# Reading substitutions in a minibinder against a DUF4142 protein

The target, a DUF4142 domain-containing protein from Niabella ginsenosidivorans: MLGSCGLNQKKAVDYNNSLVKIQQEAGLTIVNAENQINTAITGGDSAKAGRLMRETANFVRNAQKKLDSVKYEGEDFGMKAALAETLAFMNQVYAKDYQQWLRLQFAANPNPADLQKAQALMAGDHEKGTDLDKKFLSAQEQFAKNHNIRLIRQNLLK

The starting design, a 94-residue minibinder: MLNLFGGEFGGDDRIVLDDDEEEAEDFRGEFLVYYALLQLKSAYSYLEDKLEKLEDEDSEEAKAIRAAMEIVAEYIEKAKAELREYERRERRRR

The site is mostly helical. The binder's opening loop lies against target Phe89, Met90 and Tyr98, and its short strand pairs with the target strand around Gln154. Its first helix runs past target Lys21, Leu28 and Asn32 toward Lys48.

All structures and binding outcomes here come from computed models of the complex, not from measurements. Each design modifies the baseline, the best design so far.

## 1. Y46D

Problem: The claim is that Y46D makes a better binder than the starting design. Agree or disagree?

Solution: Agree, it is predicted to bind far better and becomes the baseline. Tyr46, on the binder's first helix, has no steady partner, whereas Asp46 forms a salt bridge with target Lys48. The gain plausibly comes from placing a negative charge beside a positive one.

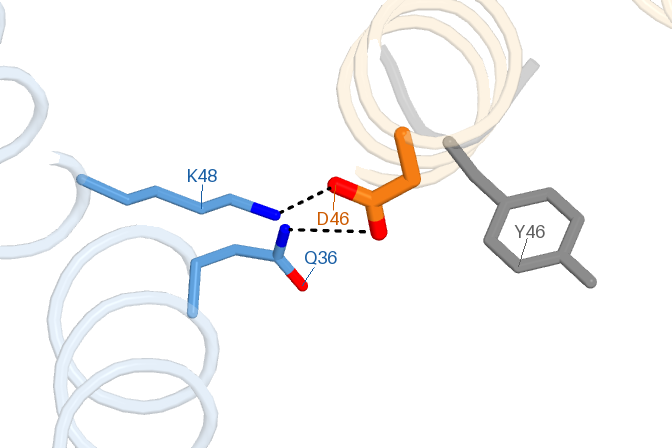
Y46D near target Gln36 and Lys48, with the old side chain gray, the new one orange and target residues blue. These views use one predicted model apiece and draw its polar contacts as dashes; some don't hold up in repeat predictions, and the text doesn't count them.

## 2. V16T/S42N

Problem: What would you expect V16T/S42N to do to binding, if anything?

Solution: Weaken it, the prediction says, so the baseline stays. On the binder's strand, Thr16 trades valine's contact with target Leu151 for one with Val13. On its helix, Asn42 keeps serine's partners, target Asn32 and Gln36. Threonine's hydroxyl may suit its largely nonpolar surroundings poorly, but neither substitution is isolated.

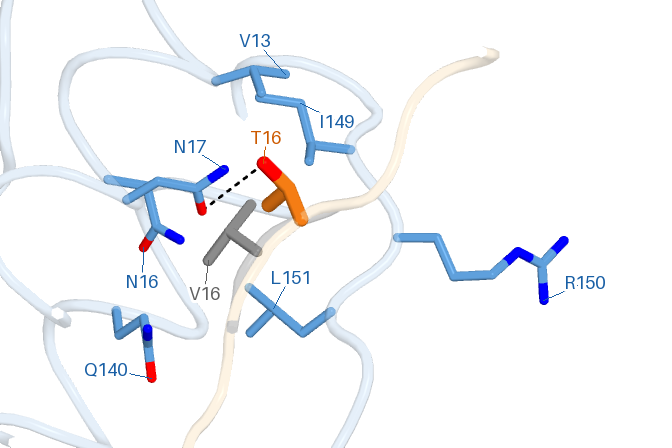
V16T among target Val13, Asn16, Ile149 and Leu151.

## 3. F27N/L38Q

Problem: Does binding get worse or better with F27N/L38Q?

Solution: Far worse, as modelled. Binder position 27 loses its hold on target Asn17. Leu38 rests against target Leu28, Thr29 and Asn32, while Gln38 offers only a backbone hydrogen bond to Asn32. Both substitutions strip nonpolar surface from the helix, and either could be responsible.

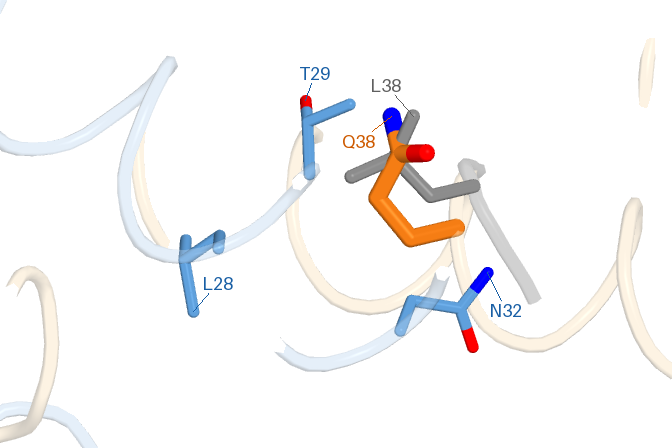
L38Q beside target Leu28, Thr29 and Asn32.

## 4. I15T

Problem: Does I15T sacrifice binding strength?

Solution: Yes, predicted strength falls sharply. Binder Ile15 pairs backbone to backbone with target Ile152 and touches Gln154. Thr16's neighbouring position, now Thr15 in this design, instead hydrogen-bonds to target Gln140 and touches Leu151, while binder Leu17 loses its backbone pairing with target Arg150. The polar side chain seems to pull the strand out of alignment.

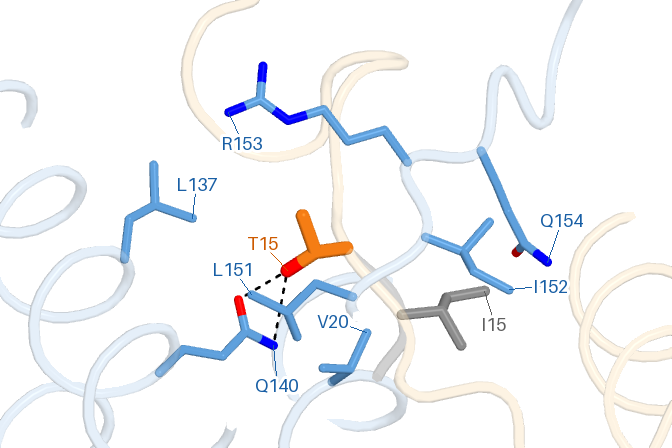
I15T with target Gln140, Leu151, Ile152 and Gln154.

## 5. D13Y/S45D

Problem: Suppose someone claims that D13Y/S45D binds better than the baseline. Do you agree?

Solution: Agree, computed binding improves, and both substitutions join the baseline. Binder Tyr13 gives up aspartate's hydrogen bond to target Gln24, but keeps the strand pairing and spreads across target Val20, Gln24, Gln154 and Leu156. Binder Asp45 forms a salt bridge with target Arg51, which serine only grazes. Either the packing or the charge pair could explain the gain.

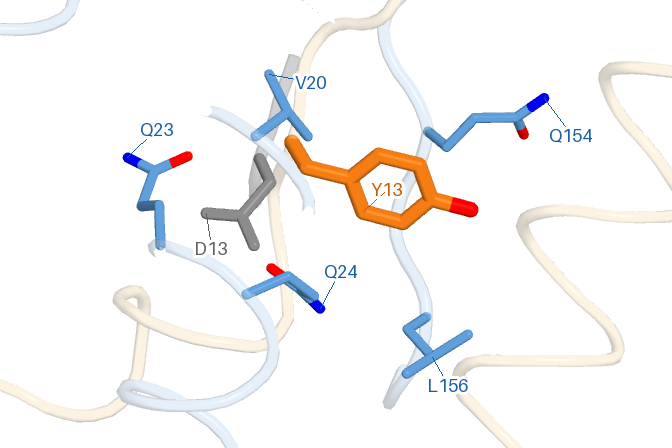
D13Y among target Val20, Gln24, Gln154 and Leu156.

## 6. R14S

Problem: What effect on binding, if any, do you expect from R14S?

Solution: Probably none, by the prediction, so the baseline stands. Binder Arg14 lies along target Leu137, Gln140, Leu151 and Arg153 and forms a salt bridge with Glu141. Ser14 makes just a hydrogen bond to target Gln140. Relief of repulsion from target Arg153 may offset the losses.

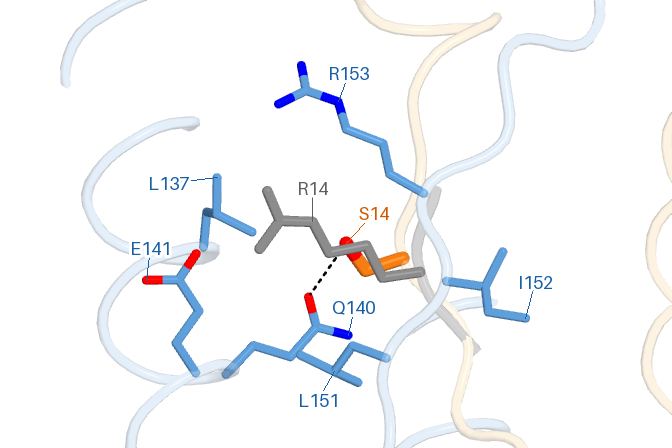
R14S near target Leu137, Gln140, Glu141 and Arg153.

## 7. Y34R/Q39Y

Problem: Is binding better or worse with Y34R/Q39Y?

Solution: Much worse, the model suggests. Binder Tyr34 contacts target Glu25 and Leu28 and hydrogen-bonds to Thr29, all of which Arg34 exchanges for a salt bridge with Glu25. Binder position 39 hardly reaches target Asn32 before or after. Lost packing at 34 is a possible cause, though the two effects cannot be separated.

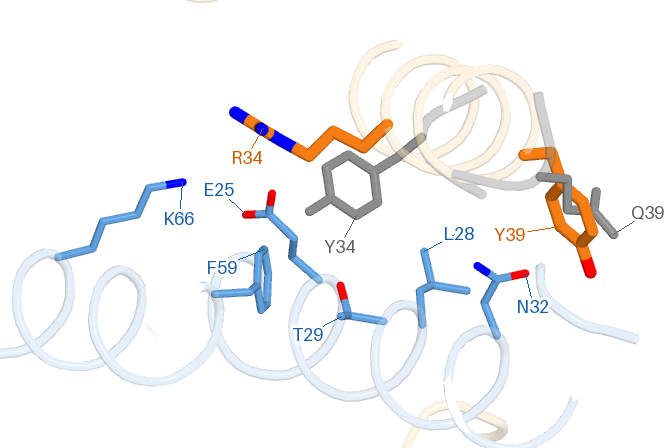
Y34R/Q39Y with target Glu25, Leu28, Thr29 and Asn32.

## 8. S42Y/D45E

Problem: Does S42Y/D45E cost any binding strength?

Solution: Yes, modelled binding weakens. Binder Tyr42 reaches target Leu52 but loses serine's hydrogen bond to Asn32. Binder Glu45 keeps the salt bridge with target Arg51, yet its longer side chain approaches the target's negative Glu55. The missing bond or the repulsion might account for the decline.

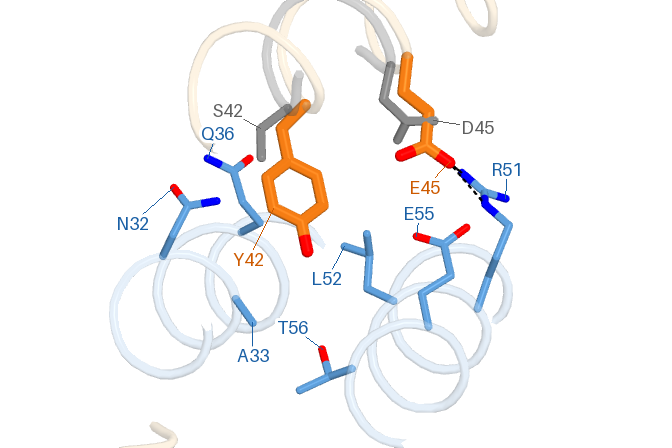
S42Y/D45E beside target Asn32, Arg51, Leu52 and Glu55.

## 9. L2F/L38Y

Problem: The claim is that L2F/L38Y improves on the baseline. Agree or disagree?

Solution: Disagree; it is predicted to bind far worse. In the binder's loop, Phe2 keeps leucine's contacts and adds target Met53, Trp101 and Met122. Binder Tyr38, however, loses target Leu28 and Thr29. The ring may fit poorly where leucine sits, although this pair cannot establish that.

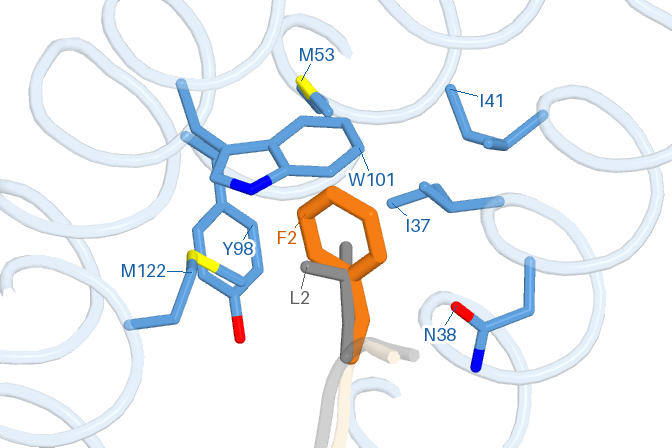
L2F among target Met53, Tyr98, Trp101 and Met122.

## 10. V16P/S42N

Problem: How would you expect binding to respond to V16P/S42N?

Solution: Hardly at all, as computed. Binder Pro16 has no backbone NH, and the hydrogen bond to target Asn17 disappears, but its nonpolar ring still meets target Val13 and Ile149. Binder Asn42 adds a hydrogen bond to target Gln36, which may compensate. Neither substitution is kept.

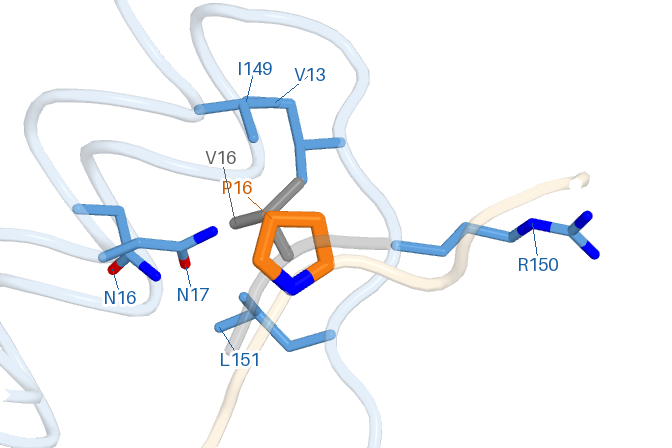
V16P near target Val13, Asn17 and Ile149.

## 11. Y34L

Problem: Can you tell whether Y34L makes binding worse or better?

Solution: Most likely neither, according to the model, and the baseline stays. Binder Leu34 still touches target Glu25, but lacks tyrosine's contact with Leu28 and hydrogen bond to Thr29. These appear dispensable, so their loss alone is unlikely to explain design 7.

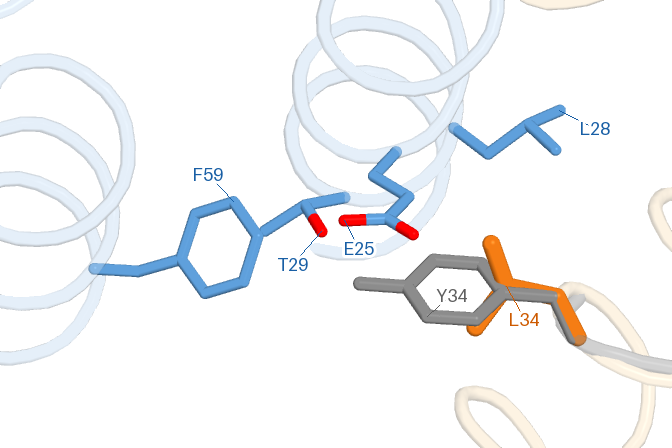
Y34L beside target Glu25, Leu28 and Thr29.

## 12. L38E

Problem: Is binding strength sacrificed with L38E?

Solution: Yes, the predicted loss is large. Binder Glu38 retains contact with target Leu28 but lets go of Thr29 and Asn32. Placing a charge against a nonpolar patch is probably costly. This single substitution shows that position 38 matters, in keeping with designs 3 and 9.

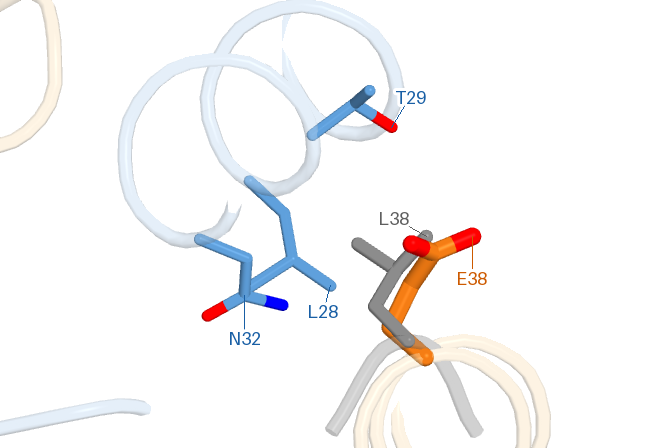
L38E with target Leu28, Thr29 and Asn32.

## 13. L4Y

Problem: Would you agree that L4Y gives a better binder than the baseline?

Solution: Disagree; predicted binding is about equal, and leucine stays. Binder Leu4 rests on target Phe89, Val93 and Asp125. Tyr4 shifts to target Met122 and His126, keeping the backbone hydrogen bond to His126 but losing the one to Glu34. The loop apparently accommodates either arrangement.

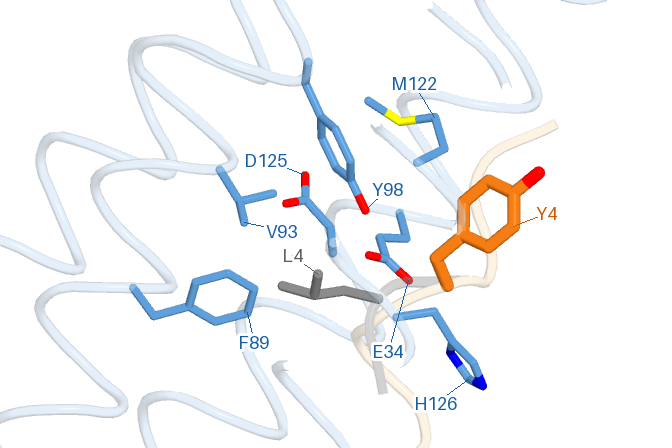
L4Y among target Phe89, Val93, Met122 and His126.

## 14. L2I

Problem: What, if anything, should L2I do to binding strength?

Solution: Probably nothing, going by the computation, so it is not adopted. Binder Ile2 keeps the backbone hydrogen bond to target Asn38, while trading packing there for Trp101 and Met122. A similarly sized hydrophobic residue seems to serve just as well.

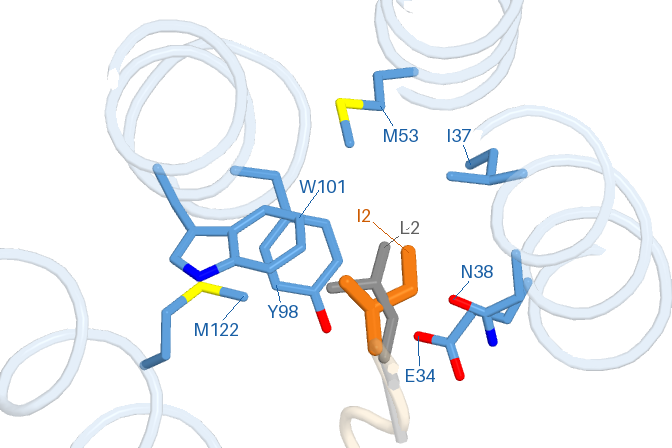
L2I near target Ile37, Asn38, Trp101 and Met122.

## 15. R14E/I15L

Problem: Does binding improve or decline with R14E/I15L?

Solution: Neither is predicted, and the baseline holds. Binder Glu14 retains most of arginine's packing, but swaps one like-charged neighbour, target Arg153, for another, Glu141, losing the salt bridge. Binder Leu15 preserves contact with target Val20 and the backbone pairing with Ile152 that threonine loses.

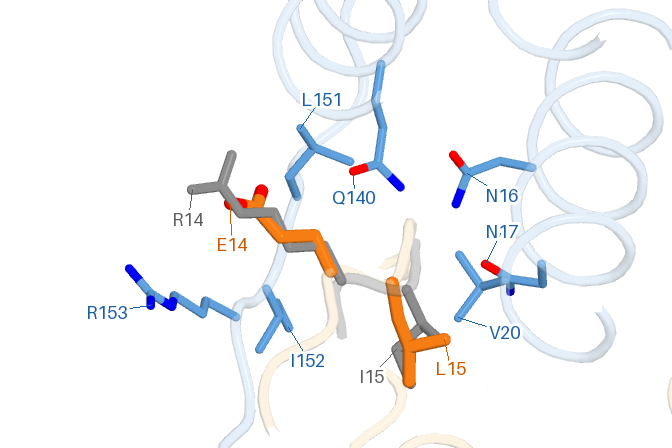
R14E/I15L with target Val20, Gln140, Ile152 and Arg153.

## 16. V16T/Y34L

Problem: Does V16T/Y34L give up binding strength?

Solution: Yes, a great deal in the model. Binder Thr16 touches only target Val13, losing Asn16, Ile149 and the backbone hydrogen bond to Asn17. Binder Leu34 contacts target Glu25 and Leu28. Since Y34L alone changes little, suspicion falls on threonine, by itself or in combination, echoing design 2.

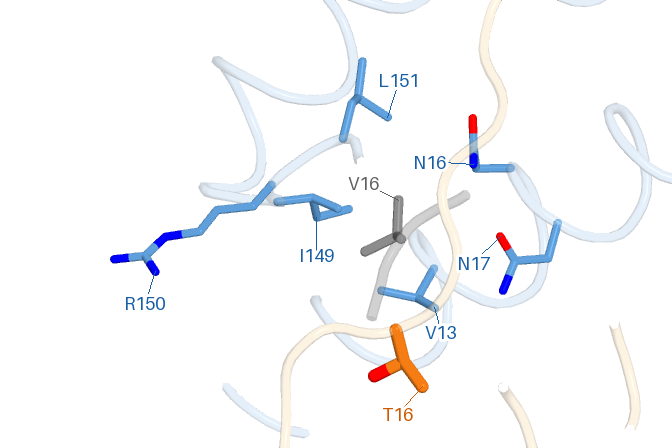
V16T beside target Val13, Asn16, Asn17 and Ile149.

## What this target wants

The best design is number 5, which carries D13Y/S45D/Y46D and is predicted to bind far better than the start, with a confidently modelled interface: MLNLFGGEFGGDYRIVLDDDEEEAEDFRGEFLVYYALLQLKSAYDDLEDKLEKLEDEDSEEAKAIRAAMEIVAEYIEKAKAELREYERRERRRR

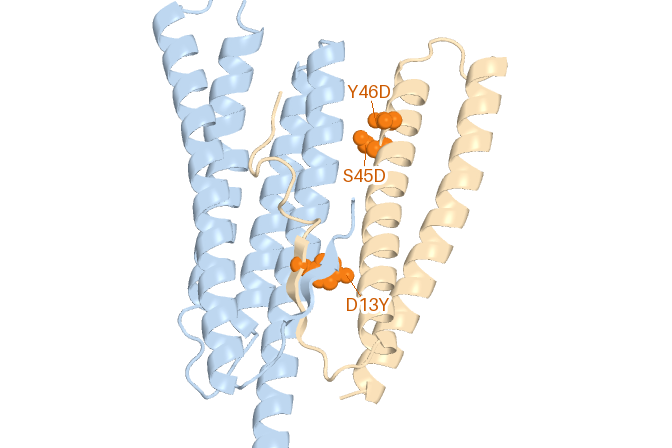
The final complex, with the target pale blue, the binder pale orange and the D13Y/S45D/Y46D side chains as orange spheres.

On the binder's first helix, the predictions favor acidic residues facing target Lys48 and Arg51. Asp46 has the clearest support, while Asp45 succeeds only as tested alongside Tyr13, whose ring covers target Val20 and Leu156. They also favor binder Leu38 against target Leu28 and Thr29: every design with a charged, polar or aromatic replacement fares far worse.

On the binder's strand, they favor intact backbone pairing and nonpolar side chains, with isoleucine or leucine at 15 and valine or perhaps proline at 16. Threonine is best avoided at both, as are the helix pairs Y34R/Q39Y and S42Y/D45E. There is more freedom at binder position 14, and positions 2, 4 and 34 tolerate isoleucine, tyrosine and leucine respectively as single substitutions, without a predicted gain.